The starting design is a 72-residue minibinder set against a thioredoxin domain-containing protein from Comamonadaceae.

Target sequence: MANASAIEPTVRVVCLCASWCGVCRDFVSQYQETMRATPSVVFDWYDIEDDVERLGDVDVESFPCILIGVQGEPVFFGPITPNRGSLELLIQRAPNMTPLPQSQVDRDRLETILRIK

Starting binder: GRRRRRVRSFLFTFEFRGKTYLGAAYYYYDEDDDYYYYYENVNILDVDEADEEMIEAAKKKAKEILEEIKKR

Computed backbone of the complex, before any changes:
Amino acid sequence: MANASAIEPTVRVVCLCASWCGVCRDFVSQYQETMRATPSVVFDWYDIEDDVERLGDVDVESFPCILIGVQGEPVFFGPITPNRGSLELLIQRAPNMTPLPQSQVDRDRLETILRIK
Amino acid sequence: GRRRRRVRSFLFTFEFRGKTYLGAAYYYYDEDDDYYYYYENVNILDVDEADEEMIEAAKKKAKEILEEIKKR
């Protein structure tokens, strides 16, 4: 039973944004470029207003907000500034990052978002 | 009902030996207790291996940012 543990960990990147946010609109091209550069990574983009049923009560303070998970474990959840290819660097380091500490509520919410189909 | 606790990651830049690097850190905030859990676990994103001095420089900068956050 050495399935997922024998394979490189699955990295998933979720961007949480809003359509009315100019910084979000400007970030789309960088996000798409990162997707093309890292084809082994799963990428999603959700709108905090349009996708509220799927996202639930998630705390987003500023945009763009990035959630990164490794095998379903959150390793980063917060705002990002698009300089020096910061998203690509986060993805590259994600498998070696310590999973975020979790409260009972945050654990369920972030993990749920990382498993949206 | 039980109040929510939030984890928050942040990116920051710090200087080390005349160069600027990119780090990631996080804190955990309990809104009901107004209490911050600061974790000295930082990740330096643009180097493959960081020595202890570089890690300490990153931790010092991350702590400064968290202290500014606490004043809000």
């Amino acid at each position: 039973m050495a399935n997922a543990s024998a394979i490189e960990p699955t990295v998933r990147v979720v961007c949480l944004c809003a359509s009315w946010c100019g910084v979000c609109r400007d970030f789309v091209s960088q996000y798409q470029e990162t997707m093309r550069a890292t084809p082994s990574v799963v990428f999603d983009w959700y709108d905090i207003e349009d996708d509220v049923e799927r996202l639930g009560d998630v705390d987003v303070e500023s945009f763009p907000c990035i959630l990164i998970g490794v095998q379903g474990e959150p390793v980063f959840f917060g705002p990002i500034t698009p300089n020096r290819g910061s998203l690509e660097l986060l993805i590259q380091r994600a498998p070696n990052m310590t999973p975020l500490p979790q409260s009972q509520v945050d654990r369920d919410r972030l993990e749920t978002i990382l498993r949206i189909k | 009902g039980r109040r929510r606790r939030r984890v928050r990651s942040f990116l920051f830049t710090f200087e080390f030996r005349g160069k600027t690097y990119l780090g990631a850190a996080y804190y955990y905030y309990d809104e009901d207790d107004d209490y911050y859990y600061y974790y000295e676990n930082v990740n330096i994103l643009d180097v493959d291996e960081a020595d202890e001095e570089m890690i300490e420089a990153a931790k010092k900068k991350a702590k400064e940012i968290l202290e500014e956050i606490k004043k809000r």

The binder's first strand lies along the target's Phe76 and Phe77, with binder Ser9 and Leu11 facing them. Arginines near the binder's N-terminus meet the target's acidic Asp57, Asp59 and Glu61. Its second strand reaches the target's Leu100 and Pro101, and a later loop rests against the target helix carrying Leu89, Leu90 and Arg93. All structures and outcomes here come from comparing computed models, and none is measured.

## Position 48

The binder's Asp48 forms a salt bridge with the target's Arg93. If we change aspartate 48 to asparagine, is the mutant predicted to bind less well than our starting point, the working design for now?

No, about as well. Asparagine hydrogen-bonds to the same arginine, so a neutral polar partner seems sufficient. We keep aspartate.

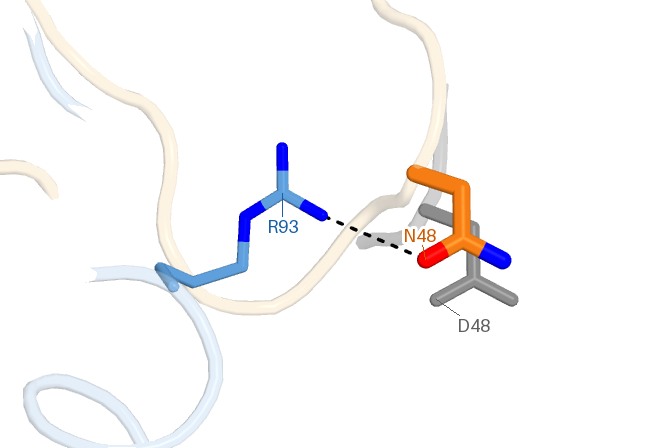
Aspartate 48 to asparagine beside target Arg93, with the old side chain gray, the new one orange and the target's residues blue. The close-ups each come from a single predicted structure, whose polar contacts are dashed; the text goes by what most predictions agree on, which may be fewer bonds.

## Position 9

Binder Ser9 sits against the target's Phe76 and Phe77 and hydrogen-bonds to the Phe77 backbone. Does changing serine 9 to isoleucine make a stronger predicted binder than the working design, or a weaker one?

A far weaker one, with no reliable placement on the target. Isoleucine is bulkier and has no hydroxyl, so it probably crowds a spot where the two backbones come close.

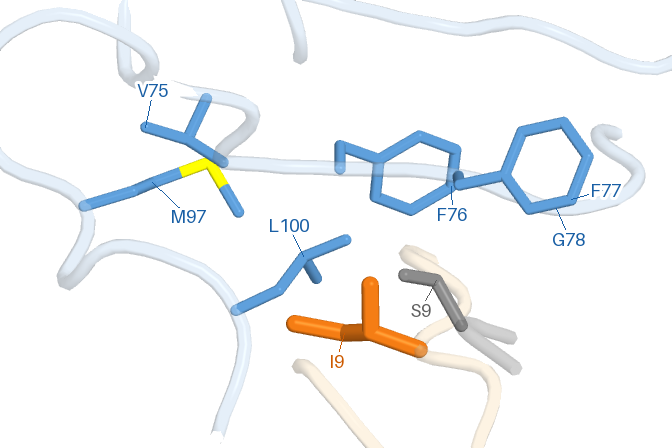
Serine 9 to isoleucine, near target Phe76, Phe77 and Gly78.

## Position 11

On the same strand, binder Leu11 nestles among the target's Phe76, Ile80 and Leu90. Does changing leucine 11 to asparagine help or harm predicted binding?

It harms it greatly, and the model cannot settle on a complex. A polar amide is probably a poor match for three greasy neighbors.

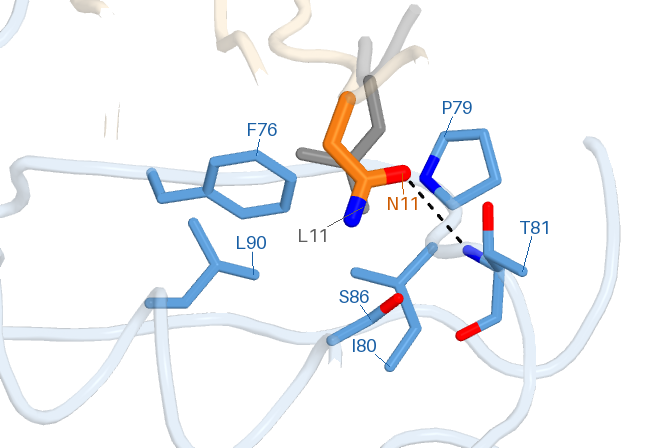
Leucine 11 to asparagine, near target Phe76, Ile80 and Leu90.

## Position 43

Asn43, in a binder loop, touches the target's Met97. With a change of asparagine 43 to methionine, should we expect poorer binding than the working design offers?

No, the prediction is about level. Methionine adds the target's Arg93 and Asn96 to its neighbors, but binder Arg8 loses its salt bridge to target Glu61, and binder Ala24 and Tyr39 lose contact too. Gains and losses may cancel, and asparagine stays.

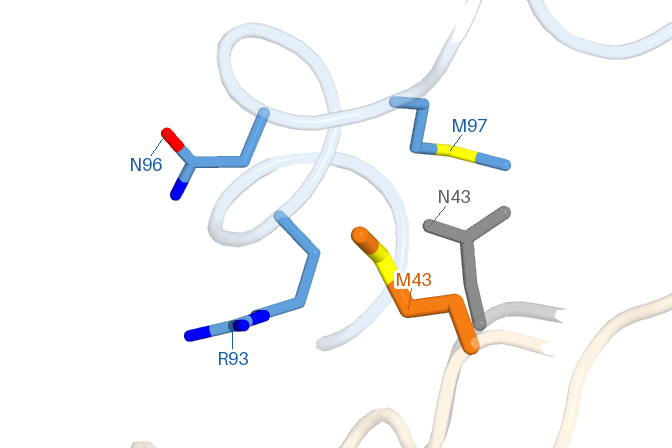
Asparagine 43 to methionine, with target Arg93, Asn96 and Met97.

## Positions 40 and 65

Now take two binder replacements together: glutamate 40 to glycine in a loop, and isoleucine 65 to valine in the helix. Neither original residue holds a steady contact with the target. Is this mutant a stronger or a weaker binder in the model?

A stronger one, and it becomes the working design. The new residues make no lasting contact either, though binder Tyr28 takes over from Tyr39 against the target's Pro101. The contacts do not explain the gain, and we cannot credit either replacement alone.

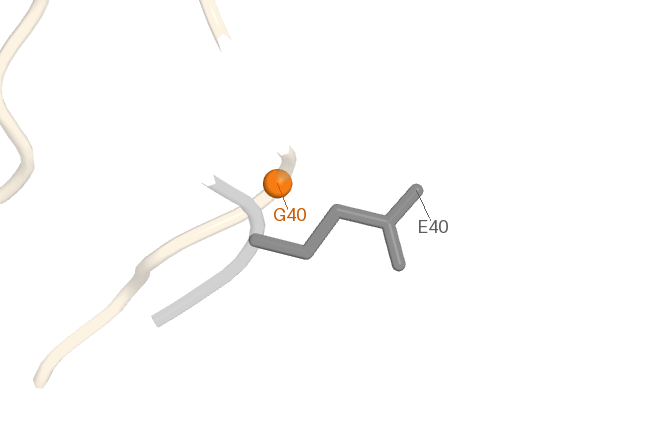
Glutamate 40 to glycine, with no target residue close enough to be drawn.

## Positions 11 and 46

Binder Leu11 rests on the target's Phe76, Ile80 and Leu90, and binder Asp46 on its Leu89. Change leucine 11 to phenylalanine and aspartate 46 to arginine: is that predicted to help or to harm?

To harm, severely, leaving no dependable pose. The ring may be too large for the leucine's site, or the new positive charge may sit badly near the target's Arg93. This pair cannot tell us which.

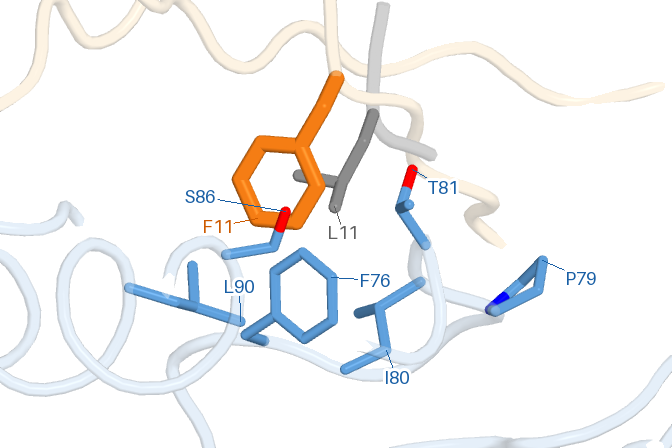
Leucine 11 to phenylalanine, near target Phe76, Ile80 and Leu90.

## Positions 7 and 8

In the working design, binder Val7 touches the target's Leu100 and makes a backbone hydrogen bond to its Asp106. Binder Arg8 forms salt bridges with the target's Asp59, Glu61 and Asp106. Does changing valine 7 to methionine and arginine 8 to asparagine lower predicted binding?

Yes, by a long way, and no clear binding arrangement emerges. Asparagine cannot supply those salt bridges, which is a plausible cause, but the longer side chain at position 7 may share the blame.

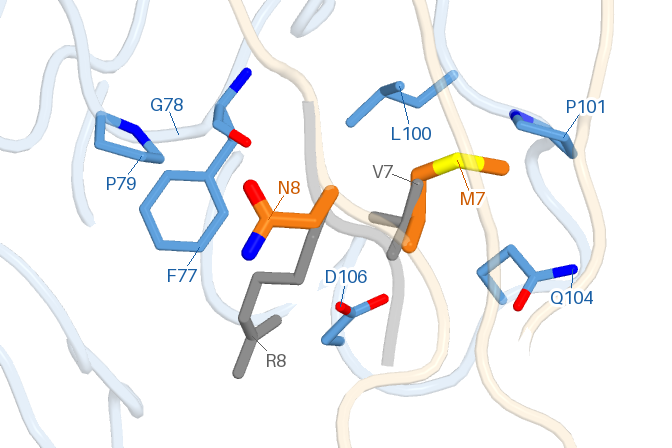
Valine 7 to methionine and arginine 8 to asparagine, near target Phe77, Leu100 and Asp106.

## Positions 20 and 21

Thr20 and Tyr21, on the binder's second strand, have no regular contact with the target. After changing threonine 20 to isoleucine and tyrosine 21 to valine, which should we expect, a stronger binder or a weaker one?

A much weaker one, the model predicts. Both positions remain out of contact, yet binder Leu22 leaves the target's Ser86, and Tyr39 replaces Tyr28 against target Pro101. Such modest shifts hardly explain the loss; perhaps the pair disturbs the binder's own sheet.

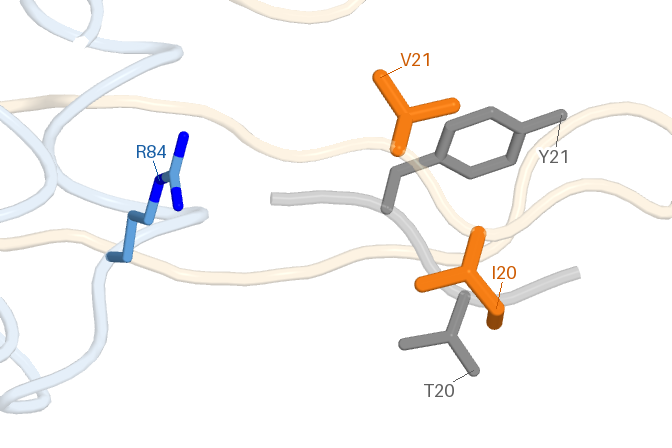
Threonine 20 to isoleucine and tyrosine 21 to valine, with target Arg84.

## Position 3

Near the binder's N-terminus, Arg3 leans on the target's Val105. Is changing arginine 3 to lysine a help or a hindrance to predicted binding?

Neither, really. Lysine keeps the positive charge but has no steady hold on the target, suggesting that this contact matters little. The working design keeps arginine.

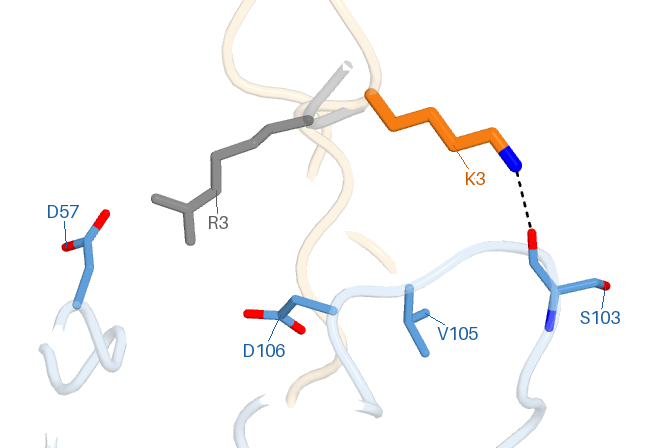
Arginine 3 to lysine, near target Val105 and Asp106.

## Position 11 with alanine

Return to binder Leu11, among the target's Phe76, Ile80 and Leu90. If we change leucine 11 to alanine, is the mutant expected to bind less well?

Yes, far less well, and its position on the target becomes uncertain. Alanine is nonpolar, but a single methyl group probably cannot reach the surfaces that leucine covers.

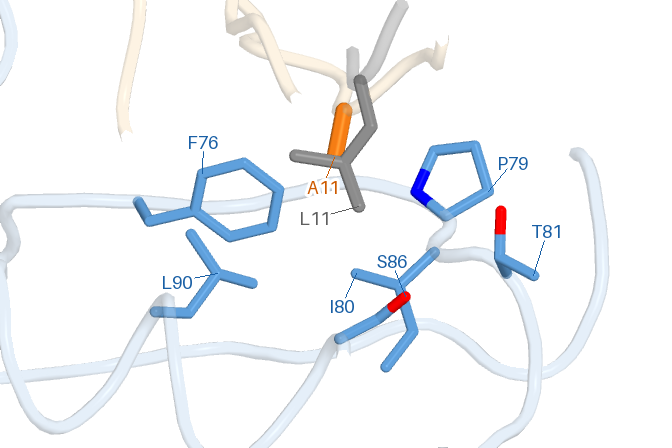
Leucine 11 to alanine, near target Phe76, Ile80 and Leu90.

## Position 43 with alanine

Binder Asn43 still lies against the target's Met97. Does changing asparagine 43 to alanine give a stronger or a weaker predicted binder?

Neither; the two are about equivalent, so asparagine remains. Alanine touches Met97 as well. With methionine also tolerated, this position appears to need neither an amide nor a particular size.

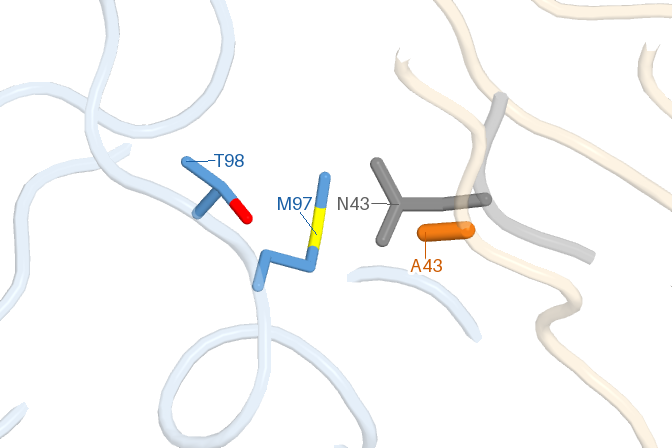
Asparagine 43 to alanine, with target Met97 and Thr98.

## Position 9 with methionine

Recall that binder Ser9 lies against the target's Phe76 and hydrogen-bonds to its Phe77 backbone. Will changing serine 9 to methionine help or harm binding in the model?

It harms it badly, and no trustworthy complex forms. Methionine is flexible and unbranched, so isoleucine's branching is unlikely to be the whole problem. Both are larger than serine, and both lack its hydroxyl.

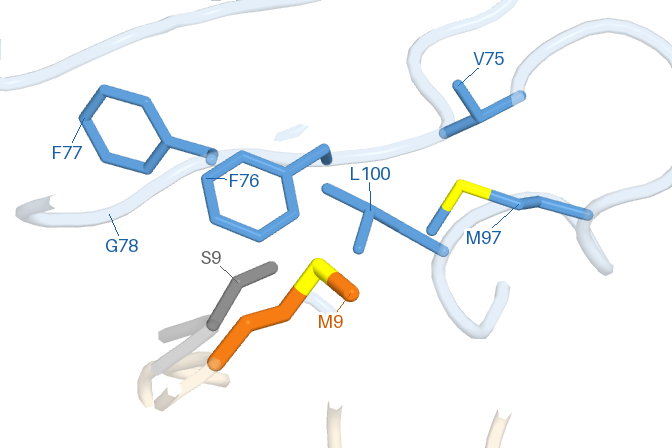
Serine 9 to methionine, near target Phe76, Phe77 and Gly78.

## Positions 3 and 11

Binder Arg3 touches the target's Val105, while binder Leu11 meets its Phe76, Ile80 and Leu90. Suppose we change arginine 3 to lysine and leucine 11 to serine. Does predicted binding fall below that of the working design?

Yes, it does, and the binder shifts. Lys3 makes no steady contact. Ser11 still touches target Ile80 and hydrogen-bonds to the backbones of target Pro79 and Thr81, but leaves Phe76 and Leu90. Binder Arg8 also loses its salt bridge to target Asp59. Since the lysine alone makes little difference, serine is the likelier cause, its hydrogen bonds apparently repaying only part of the lost packing.

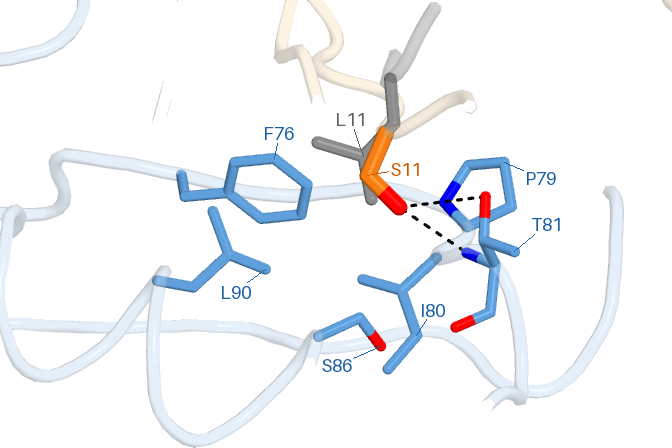
Leucine 11 to serine, near target Phe76, Pro79, Ile80 and Thr81.

## Position 46

Asp46, in the binder's loop, rests against the target's Leu89. Does changing aspartate 46 to glutamate strengthen or weaken the predicted binding?

Neither, to any clear degree. Glutamate keeps both the charge and the contact with Leu89, so there seems to be room for one more carbon. We stay with aspartate.

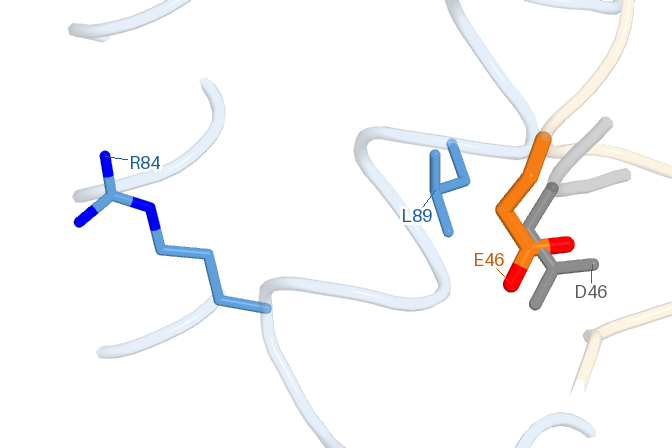
Aspartate 46 to glutamate, with target Arg84 and Leu89.

## Position 6

In the working design, binder Arg6 forms salt bridges with the target's Asp59 and Asp106. Would you expect changing arginine 6 to glutamate to help or to harm?

The predicted harm is large, and the model finds no convincing way to seat the binder. A negative charge now faces two aspartates, so attraction probably turns into repulsion.

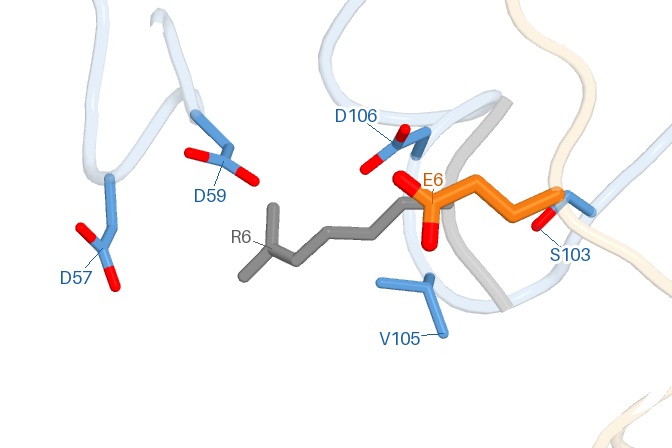
Arginine 6 to glutamate, near target Asp57, Asp59 and Asp106.

## Positions 9 and 11

Binder Ser9 hydrogen-bonds to the target's Phe77, and binder Leu11 sits among its Phe76, Ile80 and Leu90. If we change serine 9 to arginine and leucine 11 to glutamine, is the mutant a poorer binder in the prediction?

Yes, a far poorer one, without a well-defined pose. Added bulk at position 9 and polarity at position 11 each echo earlier losses, though we cannot separate their effects here.

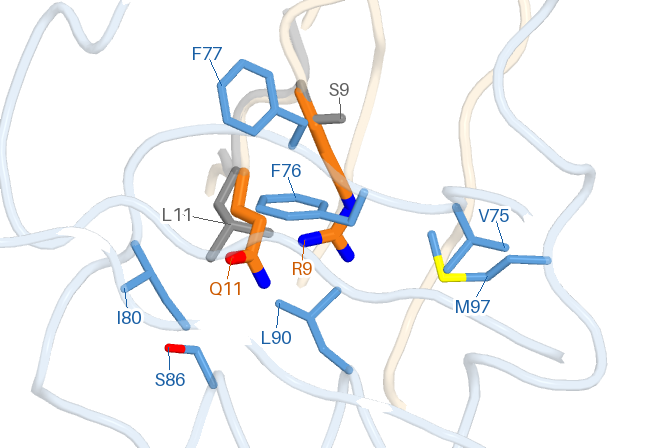
Serine 9 to arginine and leucine 11 to glutamine, laid onto the earlier design's pose near target Phe76, Phe77, Ile80 and Leu90.

## Position 11 with methionine

Consider a side chain of similar size and character for binder Leu11, against the target's Phe76, Ile80 and Leu90. Does changing leucine 11 to methionine give a stronger predicted binder or a weaker one?

A far weaker one. Methionine keeps all three neighbors and even adds the target's Ser86, so the contacts do not account for the result. Leucine's branched shape may simply fit better than a flexible chain.

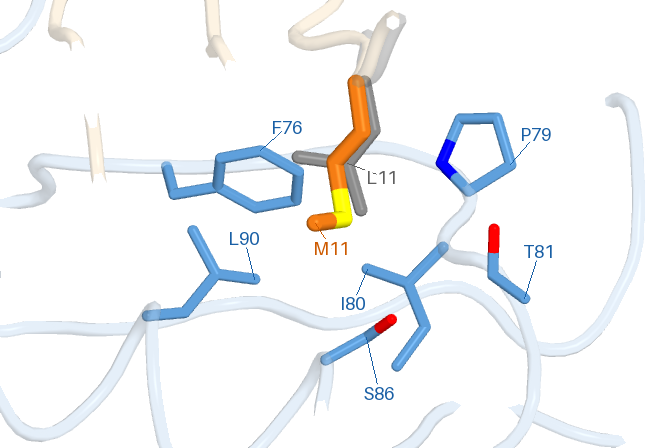
Leucine 11 to methionine, with target Phe76, Ile80, Ser86 and Leu90.

## Position 28

Tyr28, on the binder's second strand, lies against the target's Pro101. Does changing tyrosine 28 to leucine help or harm predicted binding?

It helps, and this mutant becomes the working design. Leucine settles against the target's Val105 instead, and binder Leu45 gains contact with target Leu89. Binder Arg8 gives up its contact with target Phe77 and its hydrogen bond to the Asp59 backbone. A compact hydrophobic side chain may suit the valine well enough to outweigh those losses.

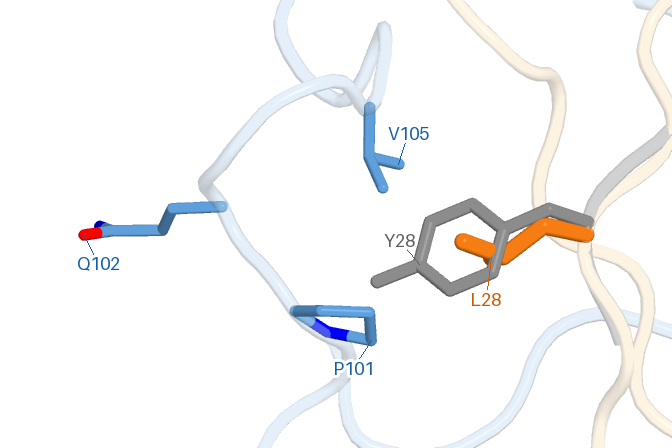
Tyrosine 28 to leucine, with target Pro101, Gln102 and Val105.

## What this target asks of a binder

The best design overall carries glutamate 40 to glycine, isoleucine 65 to valine and tyrosine 28 to leucine. It is predicted to bind far better than the starting design, with a confidently modelled interface.

Final binder: GRRRRRVRSFLFTFEFRGKTYLGAAYYLYDEDDDYYYYYGNVNILDVDEADEEMIEAAKKKAKEVLEEIKKR

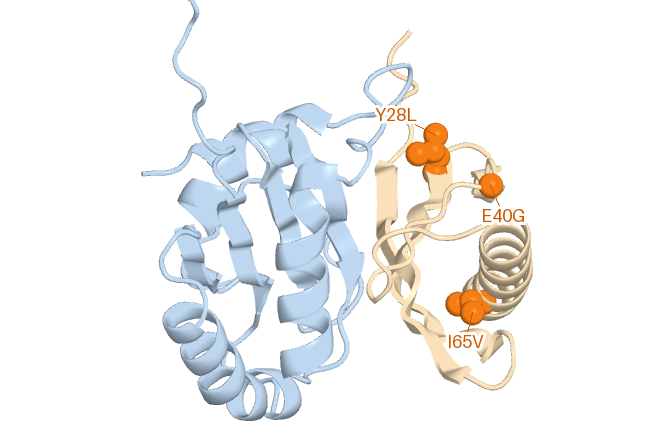
The whole final complex, with the target pale blue, the binder pale orange and the side chains that differ from the start as orange spheres.

The predictions favor a closely fitted first strand. At binder position 9 they favor small, hydroxyl-bearing serine against the target's Phe77 backbone, and disfavor bulk. At position 11 they favor leucine among the target's Phe76, Ile80 and Leu90; every mutant altered there fares worse, even with methionine.

Facing the target's acidic Asp59, Glu61 and Asp106, the models favor keeping the binder's arginines and avoiding a negative charge at position 6. The case for Arg8 rests on a paired replacement that also alters Val7. Toward the target's Val105, they favor leucine over tyrosine at binder position 28.

Binder positions 3, 43, 46 and 48 look more forgiving, accepting conservative replacements or, at 43, quite different sizes. Residues that miss the target still deserve care: the predictions favor Gly40 with Val65, and leaving Thr20 and Tyr21 as they are.